The binder covers a patch of an SH3 domain-containing protein from Wallemia, where strands mixing acidic and hydrophobic side chains are flanked by loops and a helical stretch. All structures and binding effects described here come from computation rather than measurement.

Target sequence: MDLNIKDFAYNSADERYRGVYSNVASSVKTMLYDFEPENESELGVKQGQLVFIVDEFTQGWVVARRFKWFNARDDYELESVQGIIPFSYIDWEFSL

The binder is an antibody Fv. Its residues are marked HC (heavy chain) or LC (light chain) and numbered sequentially along each chain; unmarked residues belong to the target.

Starting design: VH: QVQLQQSGADLVRPGASVKLSCTASGFTIKIYFIHWVKQRPEQGLEWIGRIDLETGETKYAPKFQDKATLTADTSSNTAYLQLSSLTSEDTAVYYCGRGAALDSWGQGTTLTVSS VL: DIVMTQSQKLMSTSVGDRVSITCKASQIVDNMLAWYQQKPGQSPKPLIYLASKRHTGVPDRFTGSGSGTDFTLTINNVQSDDLADYFCLQLFFDVNTFGAGTKLELK

This is the structural model for those sequences.
């Protein structure tokens, strides 16, 4: 069975997935701005992209992972790569 | 700014269980990850695991999966480390720390397991 | 399992010296490497994050270098207050791993 869930780079307001995110809701945030990595530890993300918050870090950074996919059954897969993103680039008021 | 206050020293018998606490205060953001670290006398530091105080989600080092249980009380910003089936190898100082980079450390709790 | 090796367990030095403490990862950890200082009876304190960036309040005589698998903490102009244990920590994988530590003492 192919899951036809594409990239989570799309806008967080996508209504098709509201009900499926309940299991991960508190750990999922959206990006306020694009972030272009300057080194290997930094995670590249686009404005509006969903990220999974893995841990806090230091000096204004947060550890995060991108989603590989979501589905409608409260299931997901994270990309294997994790990296740091600036705390101030994350919309902490976001809720699924 | 974050302060981590740990529970006091404990003396326990082999085979018992113990629950150590770490209470966070002084933080300015709503994400709270508490890490636990073991240091045996004259030995290095060993990472035990971490817990998300908001969700209760845990991650453990493989060595500690059957020894340690991490729990949290979000209302009191307190993380707990429970150690089971205690042996002399569990005699150590246990630290809690904030976040993956361990920016802030608690003062440590000395656990002594005496035969 | 990743192993972090600090090959020197004990290093003797004099005030004013330059000391280099090494840490080698058994696998590539990019720059996700931190250094901590621990004085007797105290909790560890962060020194360096991301291999080379100094934590707030750390004197500039402490420098970190390296990436991938080979890392160095260099202390220039050693002060008596720098006599402590030093630990590296890798943060690249889901399971964090400390090195066994290097004790710095006076000759």
């Amino acid at each position: 069975m192919d899951l036809n869930i594409k990239d989570f780079a799309y806008n967080s307001a996508d209504e098709r997935y509201r009900g499926v995110y309940s299991n991960v809701a508190s750990s999922v945030k959206t990006m306020l701005y694009d972030f272009e990595p300057e080194n290997e530890s930094e995670l590249g993300v686009k404005q509006g992209q969903l990220v999974f918050i893995v841990d806090e870090f230091t000096q204004g950074w947060v550890v995060a992972r991108r989603f590989k996919w979501f589905n409608a059954r409260d299931d997901y897969e994270l990309e294997s790569v994790q990296g740091i993103i600036p705390f101030s680039y994350i919309d902490w008021e976001f809720s699924l | 700014q974050v302060q981590l206050q740990q529970s006091g020293a404990d003396l326990v018998r082999p085979g018992a269980s113990v629950k150590l606490s770490c209470t966070a205060s002084g933080f300015t953001i709503k994400i709270y990850f508490i890490h636990w670290v073991k240091q045996r006398p004259e030995q290095g530091l060993e990472w035990i695991g971490r817990i998300d105080l908001e969700t209760g989600e845990t991650k453990y080092a493989p060595k500690f999966q059957d020894k340690a249980t991490l729990t949290a009380d979000t209302s009191s910003n307190t993380a707990y480390l429970q150690l089971s089936s205690l042996t002399s190898e569990d005699t150590a100082v246990y630290y809690c720390g904030r976040g993956a980079a361990l920016d802030s450390w608690g003062q440590g709790t000395t656990l002594t397991v005496s035969s | 399992d990743i192993v972090m090796t600090q090959s020197q367990k004990l290093m003797s030095t004099s005030v004013g010296d330059r000391v280099s403490i090494t840490c080698k990862a058994s696998q590539i950890v990019d720059n996700m490497l931190a250094w901590y200082q621990q004085k007797p009876g105290q909790s560890p304190k962060p020194l360096i994050y991301l291999a080379s960036k100094r934590h707030t309040g750390v004197p500039d005589r402490f420098t970190g270098s390296g990436s991938g698998t080979d890392f160095t903490l260099t202390i220039n102009n050693v002060q008596s207050d720098d006599l402590a244990d030093y630990f590296c920590l890798q943060l690249f994988f889901d399971v964090n791993t400390f090195g066994a530590g290097t004790k710095l003492e006076l000759k």

Each candidate modifies the incumbent, the best design so far.

## Candidate 1

Q: Do valine in place of HC Arg50 and arginine in place of LC Asp30 leave the target bound more firmly?

A: No, less firmly, the prediction says. HC Val50 gives up a salt bridge to Asp55 and a hydrogen bond to Val54's backbone. That loss may outweigh LC Arg30's new bond to Glu40's backbone, although the pose also shifts.

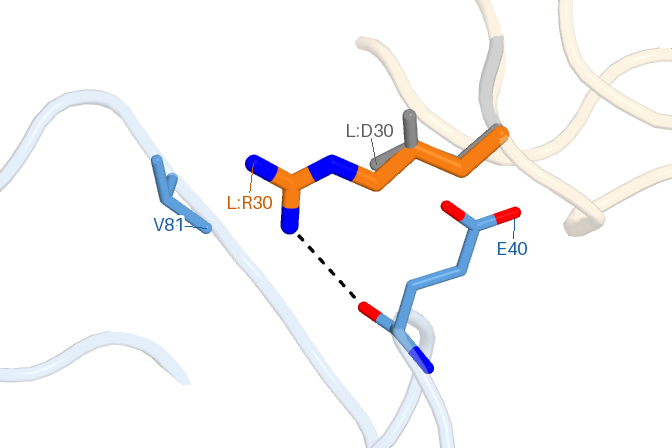
Arginine in place of LC Asp30 near Glu40 and Val81, overlaid on the new pose, with the old side chain gray, the new orange and target residues blue. Only one of the repeated predictions is pictured each time, with dashes for its possible hydrogen bonds; the text follows the consensus of the predictions, so the two can differ.

## Candidate 2

Q: Is the variant with arginine in place of HC Tyr32 and proline in place of LC Val95 a stronger binder?

A: Yes, it is predicted stronger, and both substitutions carry forward. The tyrosine only grazes Glu56, whereas HC Arg32 hydrogen-bonds to Ser27 and Ser26's backbone. Its long, donor-rich side chain seems suited to reaching this helix. LC position 95 makes no lasting contact either way.

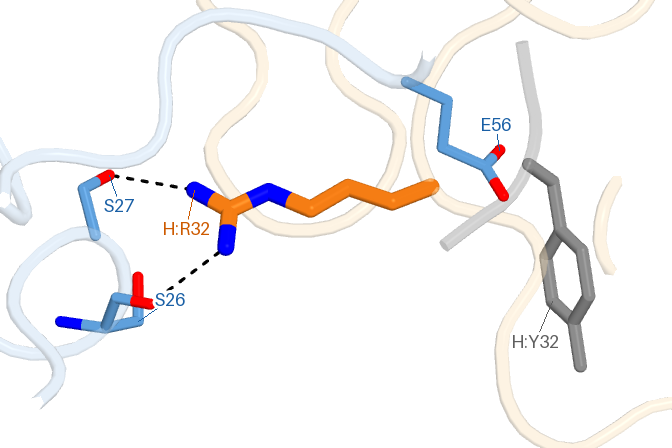
Arginine in place of HC Tyr32, with Ser26, Ser27 and Glu56.

## Candidate 3

Q: How would binding shift with tyrosine in place of HC Phe33 and isoleucine in place of LC Tyr49?

A: It is expected to weaken sharply. HC Tyr33 keeps Val54 and Asp55 but loses Ile53 and Glu56, perhaps because its hydroxyl fits poorly. In the framework, LC Ile49 trades Gln59 for Phe57. Either substitution could be responsible.

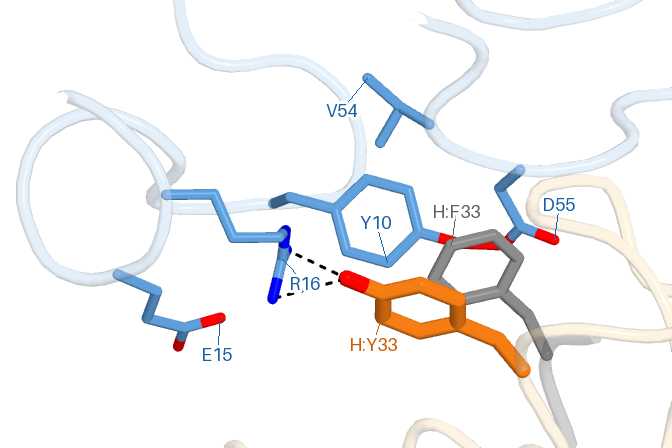
Tyrosine in place of HC Phe33 near Val54 and Asp55, overlaid on the new pose.

## Candidate 4

Q: Does phenylalanine in place of HC Ile29 weaken the interaction?

A: No, the modelled interaction is essentially unaffected, and the incumbent stays. Packing against Phe87 disappears while contacts form elsewhere, suggesting that it is replaceable.

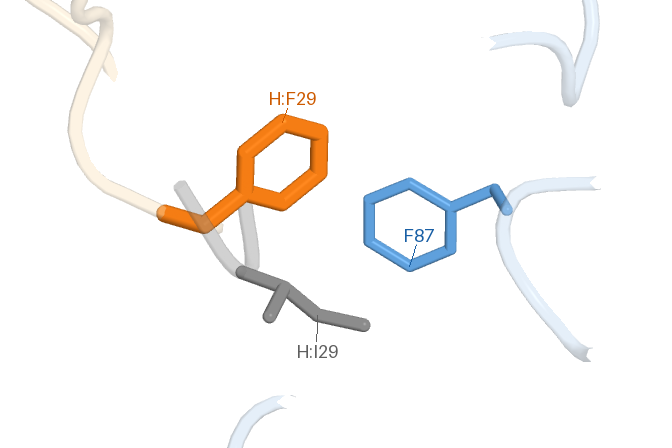
Phenylalanine in place of HC Ile29, with Phe87.

## Candidate 5

Q: I'm curious: does serine in place of LC Asp30 hold the target more firmly?

A: Yes, more firmly by computation, making this the incumbent. The aspartate in CDR-L1 sits near Glu40, another negative charge. Neutral serine hardly meets Glu40 or Ser41, so relief of repulsion is the likely benefit. HC Phe33 also regains a backbone hydrogen bond to Glu56.

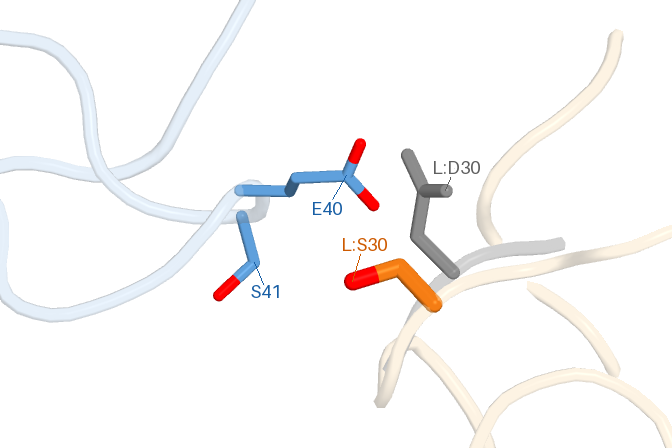
Serine in place of LC Asp30, with Glu40 and Ser41.

## Candidate 6

Q: Do tyrosine in place of HC Phe33 and glutamine in place of LC Leu91 make a stronger binder?

A: No, a weaker one is predicted. HC Tyr33 again loses Ile53 and Glu56, while LC Gln91 rests against Phe57 as leucine does. That points toward the tyrosine without isolating it.

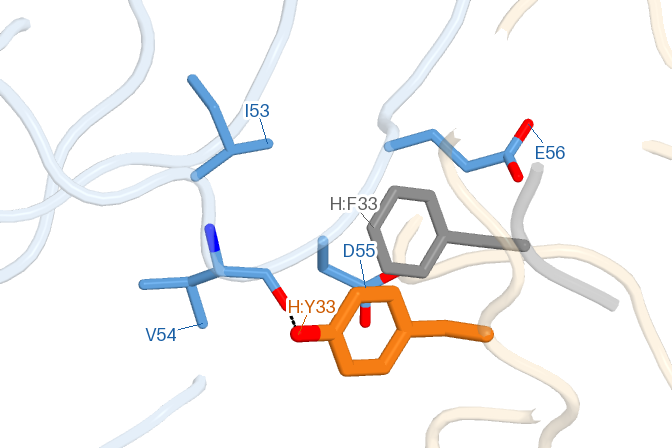
Tyrosine in place of HC Phe33, with Ile53 through Glu56.

## Candidate 7

Q: What happens to binding with glutamate in place of HC Phe33 and proline in place of LC Tyr49?

A: Predicted binding falls steeply. No reliable pose emerges, so contacts cannot explain why. Plausibly, glutamate is repelled by Asp55 and Glu56, while proline removes the ring lying against Thr58 and Gln59.

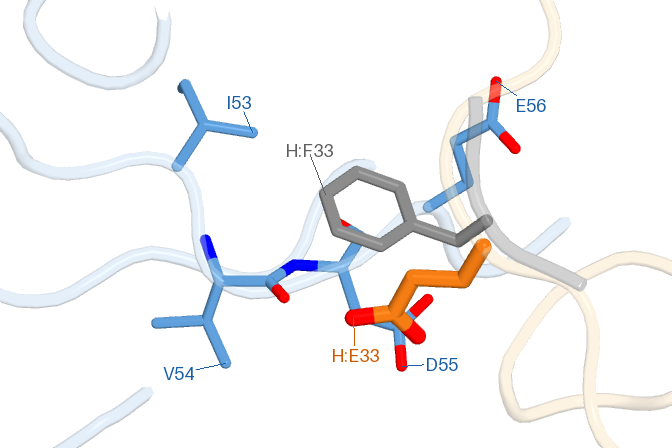
Glutamate in place of HC Phe33, laid onto the incumbent's pose beside Ile53 through Glu56.

## Candidate 8

Q: Do aspartate in place of LC Ser30 and valine in place of LC Met32 weaken the interaction?

A: Yes, greatly, according to the model. Aspartate restores the like charge beside Glu40, and the shorter valine scarcely reaches Ser41 and Phe57, where methionine nestles. Both probably contribute.

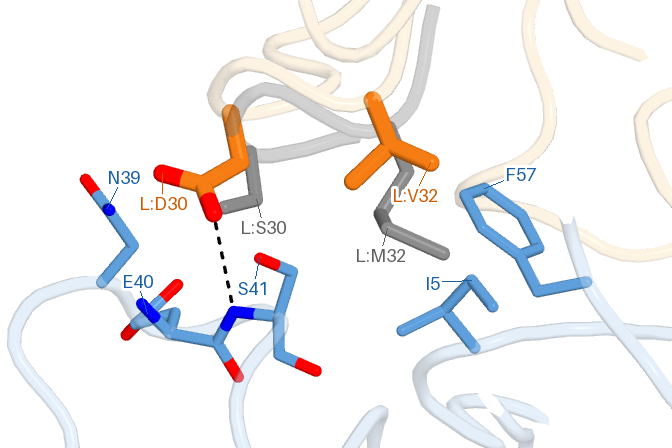
Aspartate in place of LC Ser30 and valine in place of LC Met32, with Glu40, Ser41 and Phe57.

## Candidate 9

Q: Is the target held more firmly with lysine in place of HC Arg32, proline in place of HC Glu57 and asparagine in place of HC Ala100?

A: No, far less firmly in the prediction, which yields no trustworthy pose. Lysine may miss arginine's bonds to the helix, asparagine may crowd Asp55 and Glu56, and proline may distort CDR-H2 near Phe52. The cause remains unresolved.

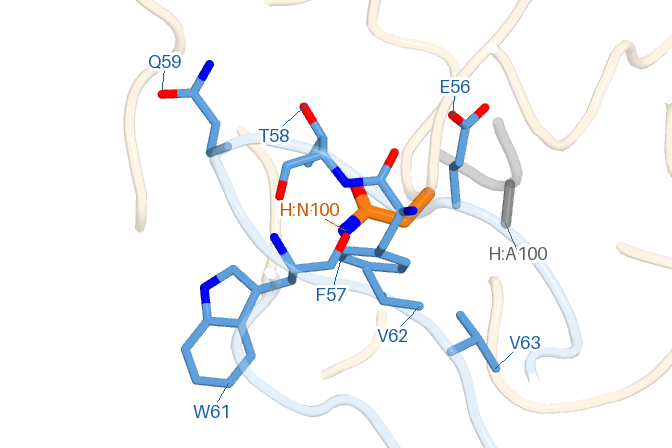
Asparagine in place of HC Ala100, laid onto the incumbent's pose near Glu56, Phe57 and Thr58.

## Candidate 10

Q: Is the variant with proline in place of HC Ala100 stronger than the incumbent?

A: No, it is computed to be much weaker. Proline lies against Asp55, Glu56 and Phe57, but alanine's backbone-to-backbone hydrogen bond with Glu56 is gone. Proline has no amide hydrogen to donate, and added packing apparently cannot compensate.

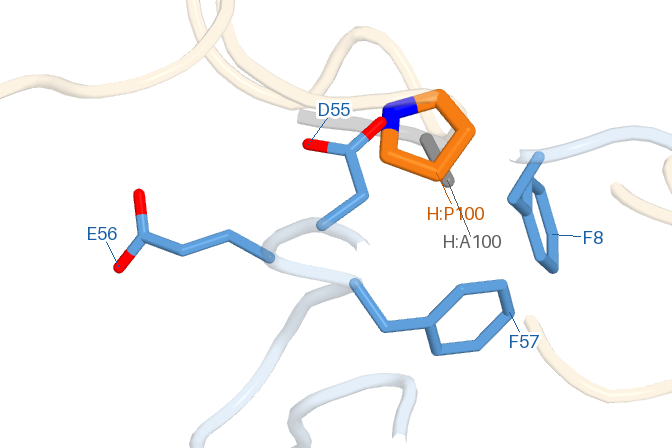
Proline in place of HC Ala100, with Asp55, Glu56 and Phe57.

## Candidate 11

Q: How would binding shift with glycine in place of LC Arg54?

A: Little shift is predicted, so the incumbent remains. This CDR-L2 arginine only brushes Gln59, and glycine makes no persistent contact, so there seems little to lose.

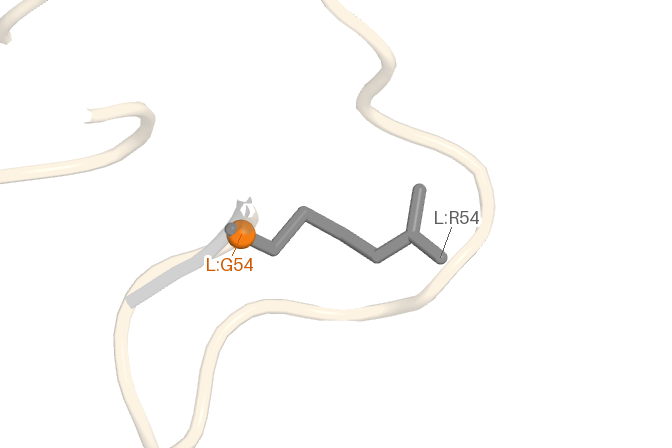
Glycine in place of LC Arg54, with no target residue close enough to draw.

## Candidate 12

Q: Do alanine in place of HC Gly99, glycine in place of HC Ala101 and glutamine in place of LC Leu91 weaken the interaction?

A: No, the modelled interaction tightens, and all three are kept. HC Ala99 now presses against Glu56, HC Gly101 eases off Phe57 and Thr58, and LC Gln91 retains Phe57. The pose adjusts, adding a salt bridge from HC Arg98 to Glu56 and a hydrogen bond from HC Ala100's backbone to Asp55. Moving a methyl group along CDR-H3 may seat the loop better, but no substitution earns the credit alone.

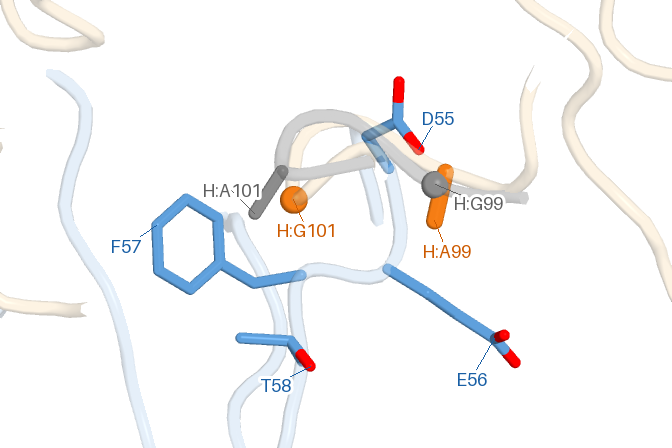
Alanine in place of HC Gly99 and glycine in place of HC Ala101, with Asp55 through Thr58.

## Candidate 13

Q: Do serine in place of HC Ala99, lysine in place of LC Tyr49 and isoleucine in place of LC Leu50 give a firmer hold?

A: No, the predicted hold is far looser. The replaced residues pack against Glu56 through Gln59, Trp61 and Ile84. Altered polarity and shape could spoil that fit, but without a dependable pose this is conjecture.

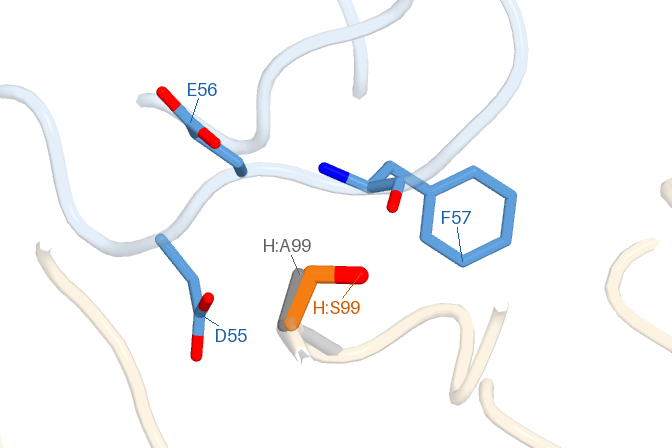
Serine in place of HC Ala99, laid onto the incumbent's pose beside Asp55, Glu56 and Phe57.

## Candidate 14

Q: Does serine in place of HC Arg32 make a stronger binder?

A: No, it is modelled as weaker. The hydrogen bonds to Ser26 and Ser27 vanish and the pose moves. Serine is presumably too short, which supports a role for arginine in candidate 2's gain.

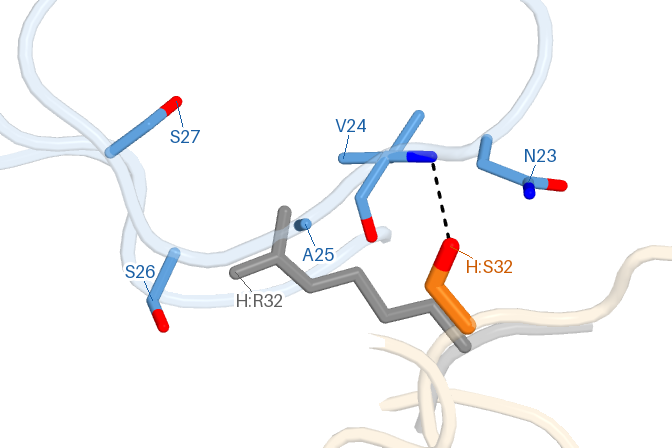
Serine in place of HC Arg32, with Asn23 through Ser27.

## Candidate 15

Q: How would binding respond to serine in place of LC Thr56?

A: It is expected to stay about level, and threonine is retained. A hydrogen bond to Gln59 disappears as the pose shifts, suggesting that this bond contributes little.

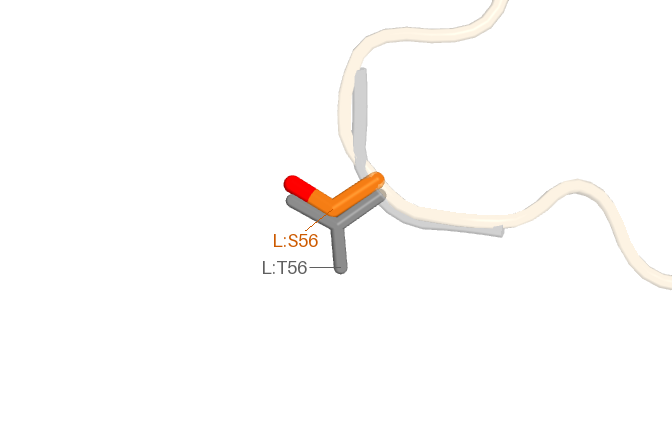
Serine in place of LC Thr56, overlaid on the new pose, with no target residue near enough to draw.

## What this target wants

Candidate 12 is the best overall, predicted to bind far better than the start, with a confidently modelled interface. It carries HC Arg32, HC Ala99, HC Gly101, LC Ser30, LC Gln91 and LC Pro95.

Final design: VH: QVQLQQSGADLVRPGASVKLSCTASGFTIKIRFIHWVKQRPEQGLEWIGRIDLETGETKYAPKFQDKATLTADTSSNTAYLQLSSLTSEDTAVYYCGRAAGLDSWGQGTTLTVSS VL: DIVMTQSQKLMSTSVGDRVSITCKASQIVSNMLAWYQQKPGQSPKPLIYLASKRHTGVPDRFTGSGSGTDFTLTINNVQSDDLADYFCLQQFFDPNTFGAGTKLELK

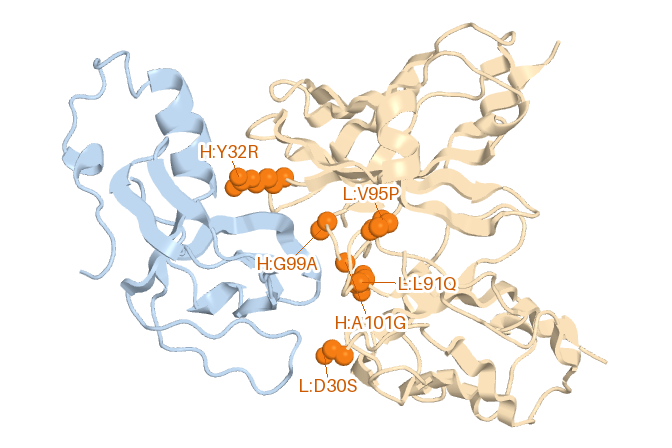
The whole final complex, with the target pale blue, the binder pale orange and side chains that differ from the start as orange spheres.

The predictions favor positive and polar partners for the acidic strand: HC Arg50 and HC His35 at Asp55, and HC Arg98 at Glu56. They also favor phenylalanine at HC 33, small residues at HC 99 to 101 with HC Ala100's backbone free to hydrogen-bond, and arginine at HC 32 to reach Ser26 and Ser27. In the preferred design, hydrophobic LC Met32 and LC Leu50 cover Phe57 and Ile84, aromatic LC Tyr49 covers Thr58 and Gln59, and neutral LC Ser30 sits beside Glu40.

The clearest predicted liabilities are proline at HC 100, serine at HC 32 and aspartate at LC 30. Replacing HC Phe33, HC Arg50, LC Met32, LC Tyr49 or LC Leu50 also looks risky, though that evidence comes only from combined substitutions.